# A minibinder for an MSBL1 HEAT repeat protein

The target was a HEAT repeat domain-containing protein from candidate division MSBL1.

Target sequence: MRVGANKDEVLAMLEESPSIKSLEVSREDLQLKFEIDAILKAGQYLKQICNQTRLQFTVEKREITEWLLNSIRSNEAKAFIRGWLGKKYDYQDFPVMEGIINSLGGWRETNPDFVREVIDILKNANRYQVRRLAFEAGYNIFDDEGYFKEAEQDPSQAIRKWVAGLE

Starting binder sequence: MSFETMIEIDDNLVEQAKILFDLQETLDENGVDNDEIWNEVEEKKEEVEEAQRALRKAAIKKAKKQ

A model of the two together, with the target as the first chain:
């Protein structure tokens, strides 16, 4: 999902999405959801899409989450993101977390302290797959080698090997 | 292929993906440092994900023909 895509491009892409078309969701319905400045409502919308098709759209959850968080940067969106911090991050939850992490670059200019708060929490998550994404995001967003230096000391052998191979 | 069959295949693919996701955690917890094992797991995860995308594309195409 492209960071900072304009509203019309995003609405057109969602209208053409196979998942959205199979649910018979109109462009007007998507625009109304888009204008609601609350990521909690976006999460309810994702759940509705998944339930109506009866198929699991795990990959689409990542893309839709990333798109919505690049488009909506409200206190409600912050609350949604904060509600995901500290989760177990099983297979079903991980795509939403990926979408959250992938969106943080777009939040950097206006919300740098919030972005750093989220990354600093997620770099201590229980699952190494989440920590790796957080270390990488912190370095990429802030150009901060400290995140890689921390990753070198991570208890996960997979993370230490990954960061050693970045040279 | 019926939607019921597609749902059964999707459930199986989701189960495989969950197993592979948790397997990587288990490999890490046990300090496995064998590149061949890690690459094989990652390749299988990519195969499962590709199969999931193909199935969803087919299901949406079938829905459009109705």
């Amino acid at each position: 999902m492209r960071v900072g895509a304009n509203k019309d491009e995003v609405l057109a892409m969602l209208e053409e999405s196979p998942s959205i078309k199979s649910l018979e969701v109109s462009r007007e319905d998507l625009q109304l959801k888009f204008e609601i400045d609350a990521i909690l409502k976006a999460g309810q919308y994702l759940k509705q899409i998944c339930n109506q098709t009866r198929l699991q759209f795990t990959v689409e959850k990542r893309e839709i989450t990333e798109w919505l968080l690049n488009s909506i940067r409200s206190n409600e969106a912050k609350a949604f993101i904060r509600g995901w911090l500290g989760k177990k991050y099983d297979y079903q939850d991980f795509p939403v977390m990926e979408g959250i992490i992938n969106s943080l670059g777009g939040w950097r200019e206006t919300n740098p302290d919030f972005v750093r708060e989220v990354i600093d929490i997620l770099k201590n998550a229980n699952r190494y797959q989440v920590r790796r994404l957080a270390f990488e995001a912190g370095y990429n967003i802030f150009d901060d080698e400290g995140y890689f230096k921390e990753a070198e000391q991570d208890p996960s052998q997979a993370i230490r090997k990954w960061v050693a191979g970045l040279e | 292929m019926s939607f019921e069959t597609m749902i059964e295949i999707d459930d199986n693919l989701v189960e495989q993906a969950k197993i592979l996701f948790d397997l990587q955690e288990t490999l890490d917890e046990n300090g496995v440092d064998n590149d061949e094992i890690w690459n094989e797991v990652e390749e299988k995860k990519e195969e499962v994900e590709e199969a999931q995308r193909a199935l969803r594309k087919a299901a949406i195409k079938k829905a459009k023909k109705q």

Every structure and every effect on binding described here came from computation, not from experiment.

## Acidic side chains on the helices and loop

The first candidate changed the binder's helix 2: D to G at position 35 and E to Q at position 49. D35 had formed a salt bridge with target K161, while E49 grazed target V59. Predicted binding declined from that of the starting design, which remained the reference. No reliable pose emerged, though losing two charges and putting flexible glycine in a helix could both have hurt.

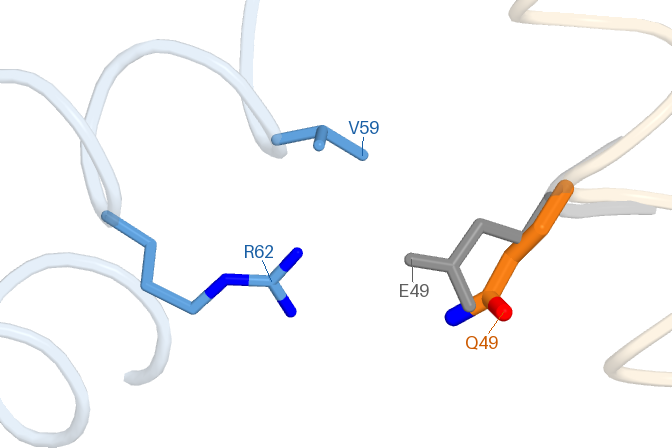
E to Q at position 49, overlaid on the earlier pose near target V59 and R62, with the old side chain gray, the new orange and target residues blue. Here and below, any dashes link polar atoms that lie close in one sampled model; the text counts only contacts that most of the models share.

Helix 1 then received D to N at position 10 and A to N at position 17. D10 had rested on target L55 and hydrogen-bonded to the backbone of Q56, and A17 lay against target Y91. All told, this candidate was predicted to bind more weakly. Its pose was uncertain, but neutral asparagine may have accepted the backbone hydrogen bond less well, or crowded Y91.

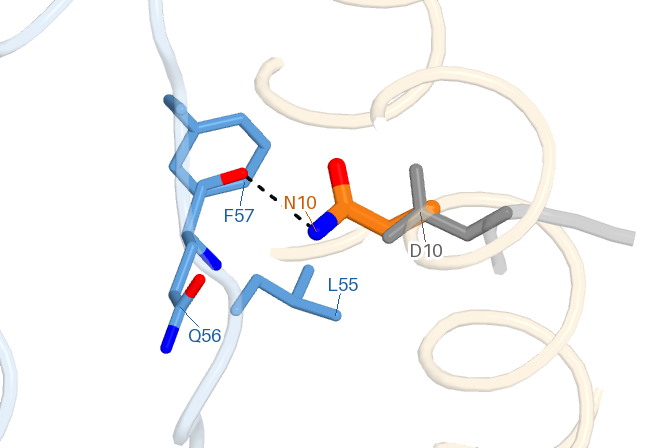
D to N at position 10, near target L55, Q56 and F57.

In the binder's loop came V to H at position 32 and D to E at position 33. V32 had brushed target Q157, while D33 hydrogen-bonded to it and paired with target K161. Modelled binding was about the same, and the reference stayed. H32 still hardly reached Q157, and E33 shifted toward target A158 but kept the salt bridge, perhaps the contact that mattered.

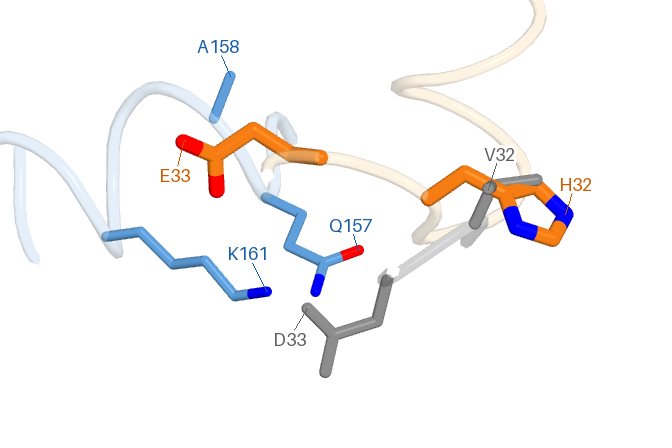
V to H at position 32 and D to E at position 33, near target Q157, A158 and K161.

## The end of helix 2 and the face of helix 1

The next edits were R to S at position 56 and A to F at position 63. R56 had lain against target F57 and formed a salt bridge with E60, whereas A63 had no lasting contact. Together they raised predicted affinity, and this candidate became the reference. S56 kept the F57 contact and hydrogen-bonded to E60, while F63 settled against target Y45, Q48, I49 and Q52. Either the added buried surface or shedding a long, flexible arginine might have helped.

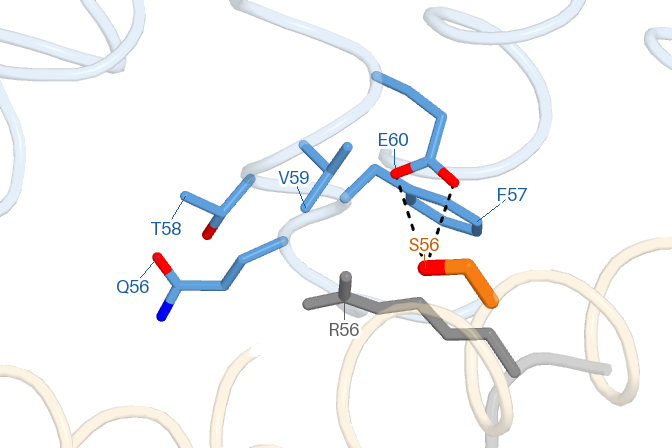
R to S at position 56, along target Q56 to E60.

F to I at position 21 came with D to E at position 33. F21 had nestled among target Y91, F94, R127 and Q129, its backbone hydrogen-bonding to Q129, and D33 paired with target K161. Predicted binding fell. I21 reached only Y91 and F94, and this time E33 lost the salt bridge. Since E33 had been tolerated earlier, losing the broad aromatic ring was the likelier cause.

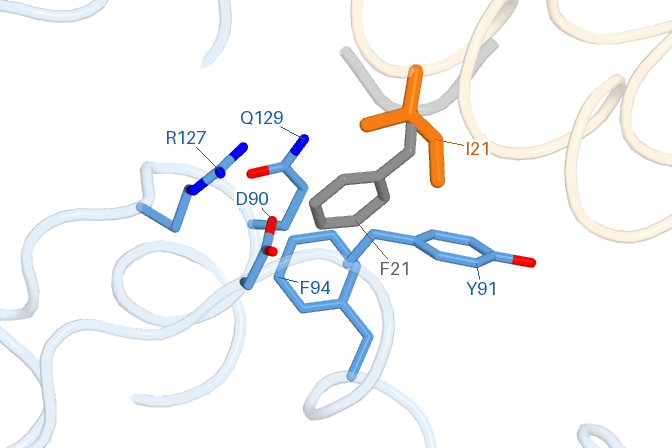
F to I at position 21, near target Y91, F94, R127 and Q129.

Another candidate combined D to P at position 10 with V to E at position 14. Both old residues had contacted target Q56, D10 through a hydrogen bond. Overall, it was expected to bind far more weakly. No dependable pose was found. Proline disrupts helices and cannot replace the carboxylate, while glutamate may have put a charge where nonpolar packing was needed.

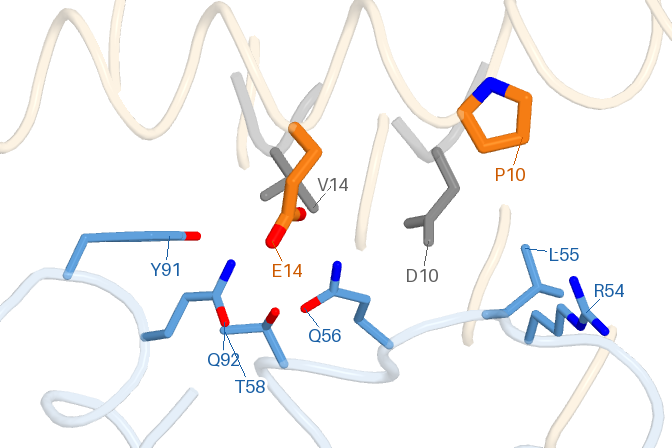
D to P at position 10 and V to E at position 14, overlaid on the earlier pose near target L55, Q56 and Y91.

G to N at position 31 was paired with F to N at position 63. Loop residue G31 had skimmed target Q157, and F63 covered the target patch around I49. This candidate was predicted to bind much like the reference, which was retained. N31 remained peripheral and N63 touched only target T53. The ring therefore seemed dispensable, casting doubt on F63 as the source of the earlier gain.

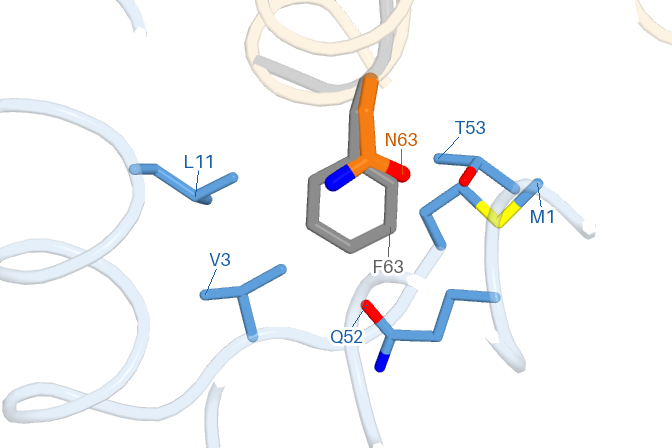
F to N at position 63, near target Q52 and T53.

## Around target Y91 and V59

Next came V to H at position 14 and V to Y at position 32. V14 had leaned on target Q56, and V32 scarcely met target Q157. The pair lowered predicted affinity. H14 extended to target Y91 and Q92, and Y32 engaged target Q157 and K161, but binder Q52 lost its hydrogen bond to Y91. The added contacts may not have repaid that loss or the burial of a polar ring.

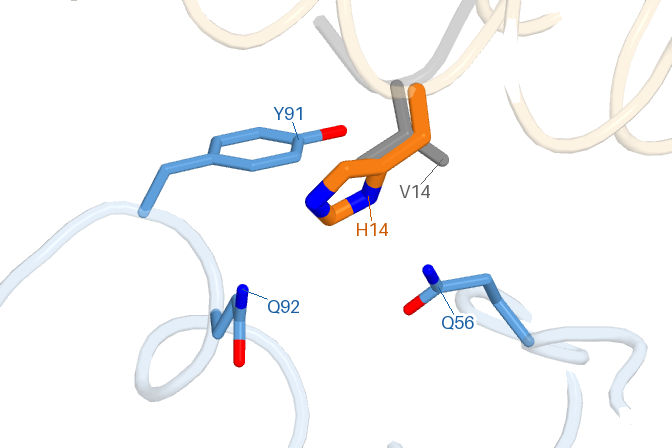
V to H at position 14, near target Q56, Y91 and Q92.

V to T at position 14 accompanied R to K at position 53. V14 had touched target Q56, while R53 rested on target V59, close to the like-charged R62. Computed binding was essentially unchanged, so the reference stood. T14 kept the Q56 contact, probably because threonine shares valine's branched shape. K53 still touched V59 and no longer sat near R62, without evident benefit.

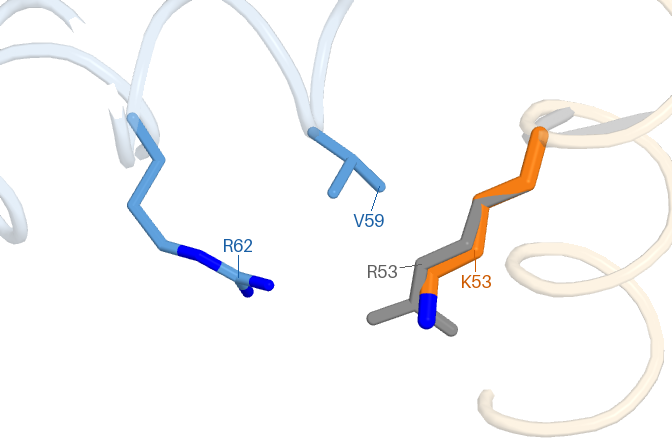
R to K at position 53, near target V59 and R62.

The following candidate carried A to M at position 17 and R to L at position 53, whose old residues had touched target Y91 and V59, respectively. On balance, it was predicted to bind less tightly. L53 kept its contact, but M17 found no stable partner, and binder Q52 and F21 lost their hydrogen bonds to target Y91 and Q129. Methionine may have been too large for the space beside Y91.

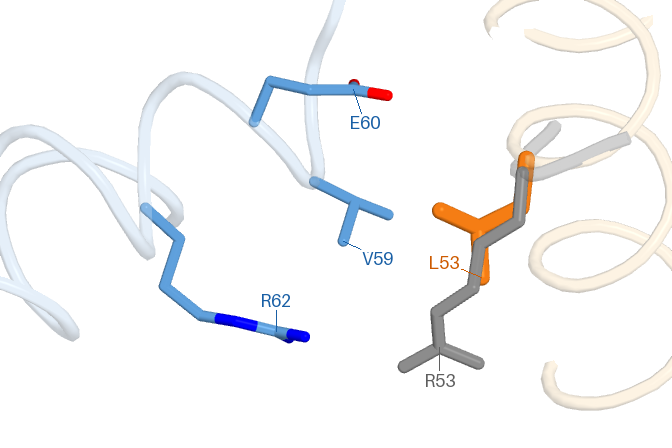
R to L at position 53, near target V59, E60 and R62.

## Along target R54 to F57 and the aromatic patch

Helix 1 next took I to L at position 7 and A to G at position 17. I7 had lain against target T53 and R54, and A17 against target Y91. This candidate was a stronger predicted binder and became the reference. L7 contacted target R54 and L55, G17 barely met Y91, and binder F21 gained contact with target D90. Leucine's shape may have fitted better, or glycine may have let the helix settle.

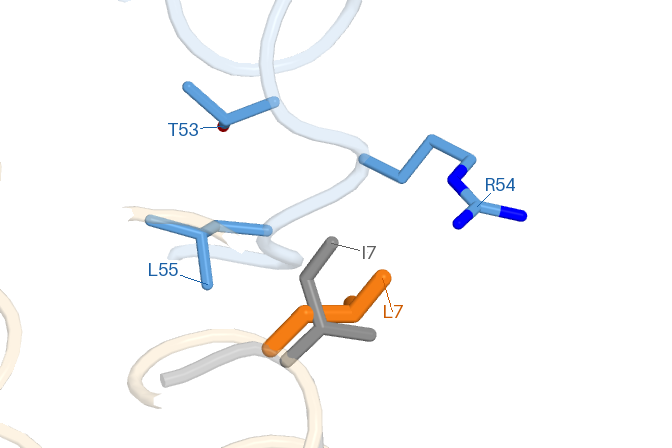
I to L at position 7, near target T53, R54 and L55.

F to T at position 21 was joined by I to D at position 60. F21 had filled the target site around Y91 and F94, and I60 rested on target F57. These edits sharply lowered predicted affinity. With no trustworthy pose, the cause could only be inferred: threonine was probably too small for the site, and aspartate poorly suited to an aromatic neighbor.

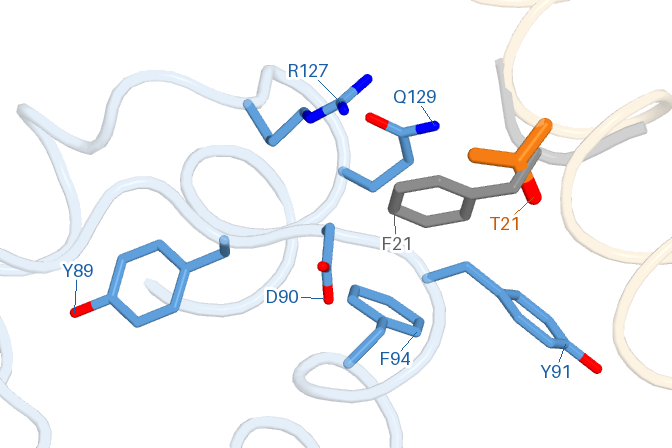
F to T at position 21, overlaid on the earlier pose near target Y91, F94, R127 and Q129.

Then came L to M at position 7 and Q to R at position 52. L7 had touched target R54 and L55, while binder Q52 lay on target V59 and hydrogen-bonded to Y91. The modelled outcome was a decline in binding. M7 lost L55. R52 hydrogen-bonded to target Y91, T58 and the Q56 backbone, but binder D10 lost its own bond to that backbone, suggesting that arginine displaced a useful interaction.

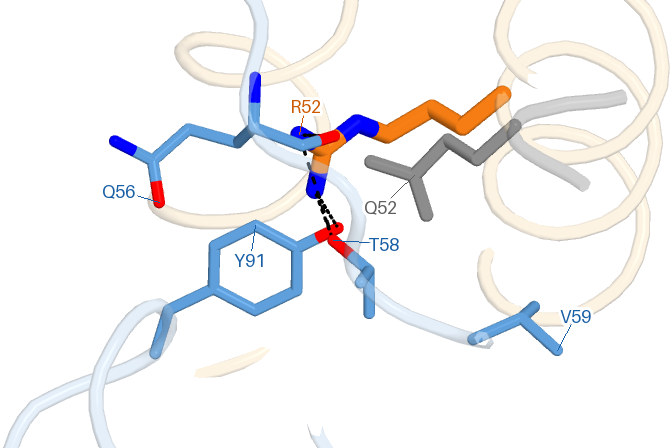
Q to R at position 52, near target Q56, T58 and Y91.

A further candidate had L to I at position 7 and G to Q at position 17. L7 had contacted target R54 and L55, and G17 only grazed target Y91. Altogether, it was predicted to bind more weakly. I7 returned to target T53 and R54, Q17 barely reached target T58, and binder Q52 lost both Y91 and V59. As with asparagine and methionine, a larger residue at position 17 may have caused crowding, though the reversal at position 7 could also have contributed.

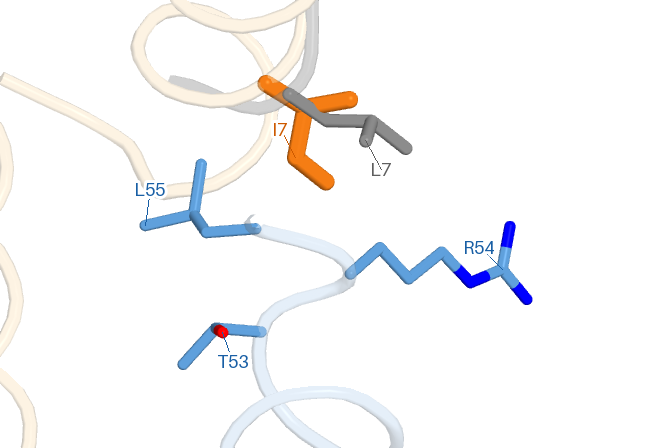
L to I at position 7, near target T53, R54 and L55.

D to L at position 10 was combined with Q to H at position 66. D10 had touched target L55 and hydrogen-bonded to the Q56 backbone, while the binder's terminal Q66 brushed target Q52. This candidate was a weaker predicted binder than the reference. L10 merely rested on Q56, and H66 made no lasting contact. Leucine's inability to accept the hydrogen bond was the likeliest explanation.

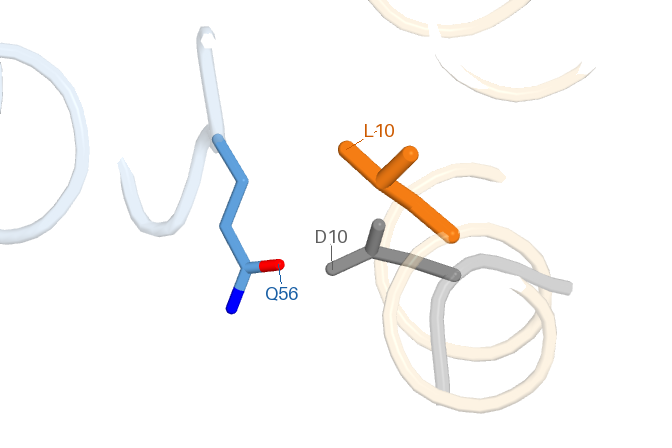
D to L at position 10, beside target Q56.

## Beside target R127 and Y128

Two tyrosines arrived through Q to Y at position 24 and I to Y at position 60. Q24 had contacted target Y128, and I60 target F57. Introducing them reduced predicted affinity. Y24 moved to target Q129 and Y60 to target I49, while binder D22 lost its salt bridge with target R127. The bulky rings apparently did not fit where their predecessors had.

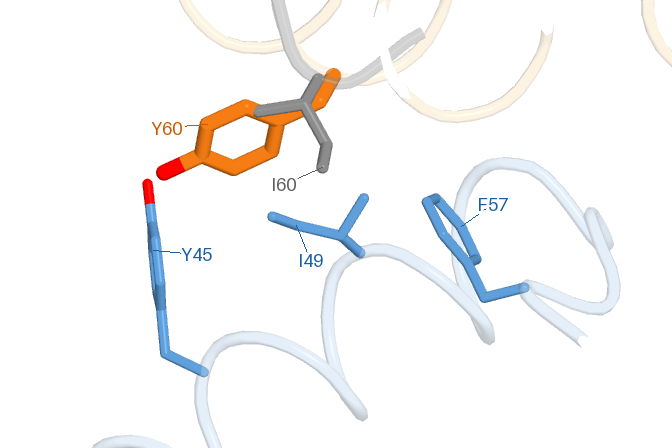
I to Y at position 60, near target Y45, I49 and F57.

V to I at position 14 came with E to G at position 25. V14 had touched target Q56, and E25 formed a salt bridge with target R127. Predicted binding improved, making this candidate the reference. I14 spanned target Q56, Y91 and Q92, as histidine had, but with a nonpolar side chain that plausibly packed better. G25 gave up its salt bridge, perhaps cheaply because binder D22 still paired with R127.

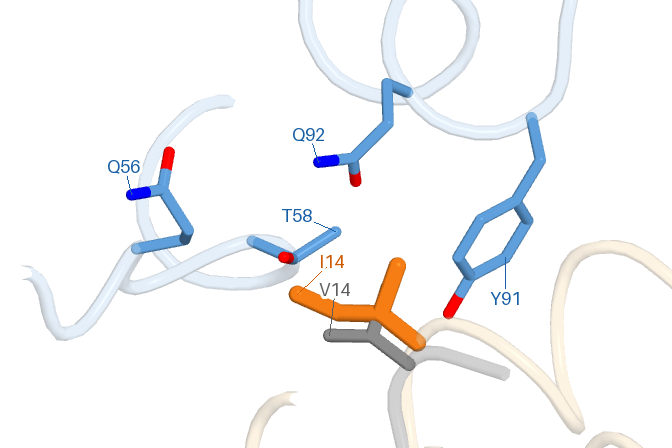
V to I at position 14, near target Q56, Y91 and Q92.

## What the target wants

That last candidate was the best overall and was predicted to bind far better than the start. It carried L7, I14, G17, G25, S56 and F63, introduced in pairs, so no edit earned credit alone.

Final binder sequence: MSFETMLEIDDNLIEQGKILFDLQGTLDENGVDNDEIWNEVEEKKEEVEEAQRALSKAAIKKFKKQ

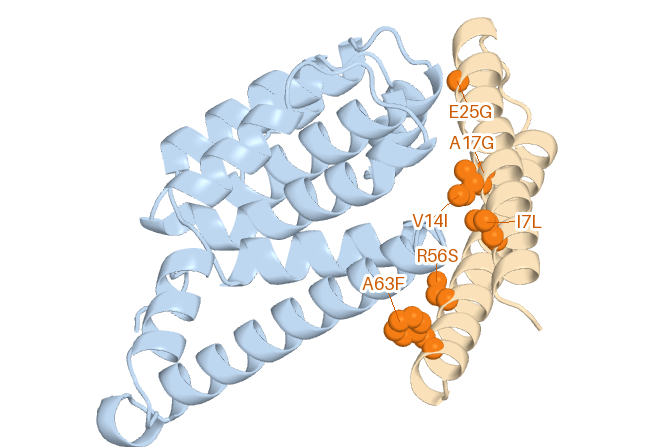
The final complex, with the target pale blue, the binder pale orange and side chains differing from the start as orange spheres.

The predictions favored a large aromatic at binder position 21 against target Y91 and F94, and aspartate at 10 for the target's Q56 backbone. They also favored branched nonpolar residues at 7, 14 and 60, very little bulk at 17, and glutamine at 52 hydrogen-bonding to target Y91. Acidic residues at 22, 33 and 35 met target R127 and K161. Binder D28 and W38 held the target's Y128 and A158 region, although neither was varied.

Positions 31 and 63 appeared tolerant. The predictions argued against shrinking F21, replacing D10, enlarging residue 17, or adding bulky side chains whose new contacts came at the expense of existing ones.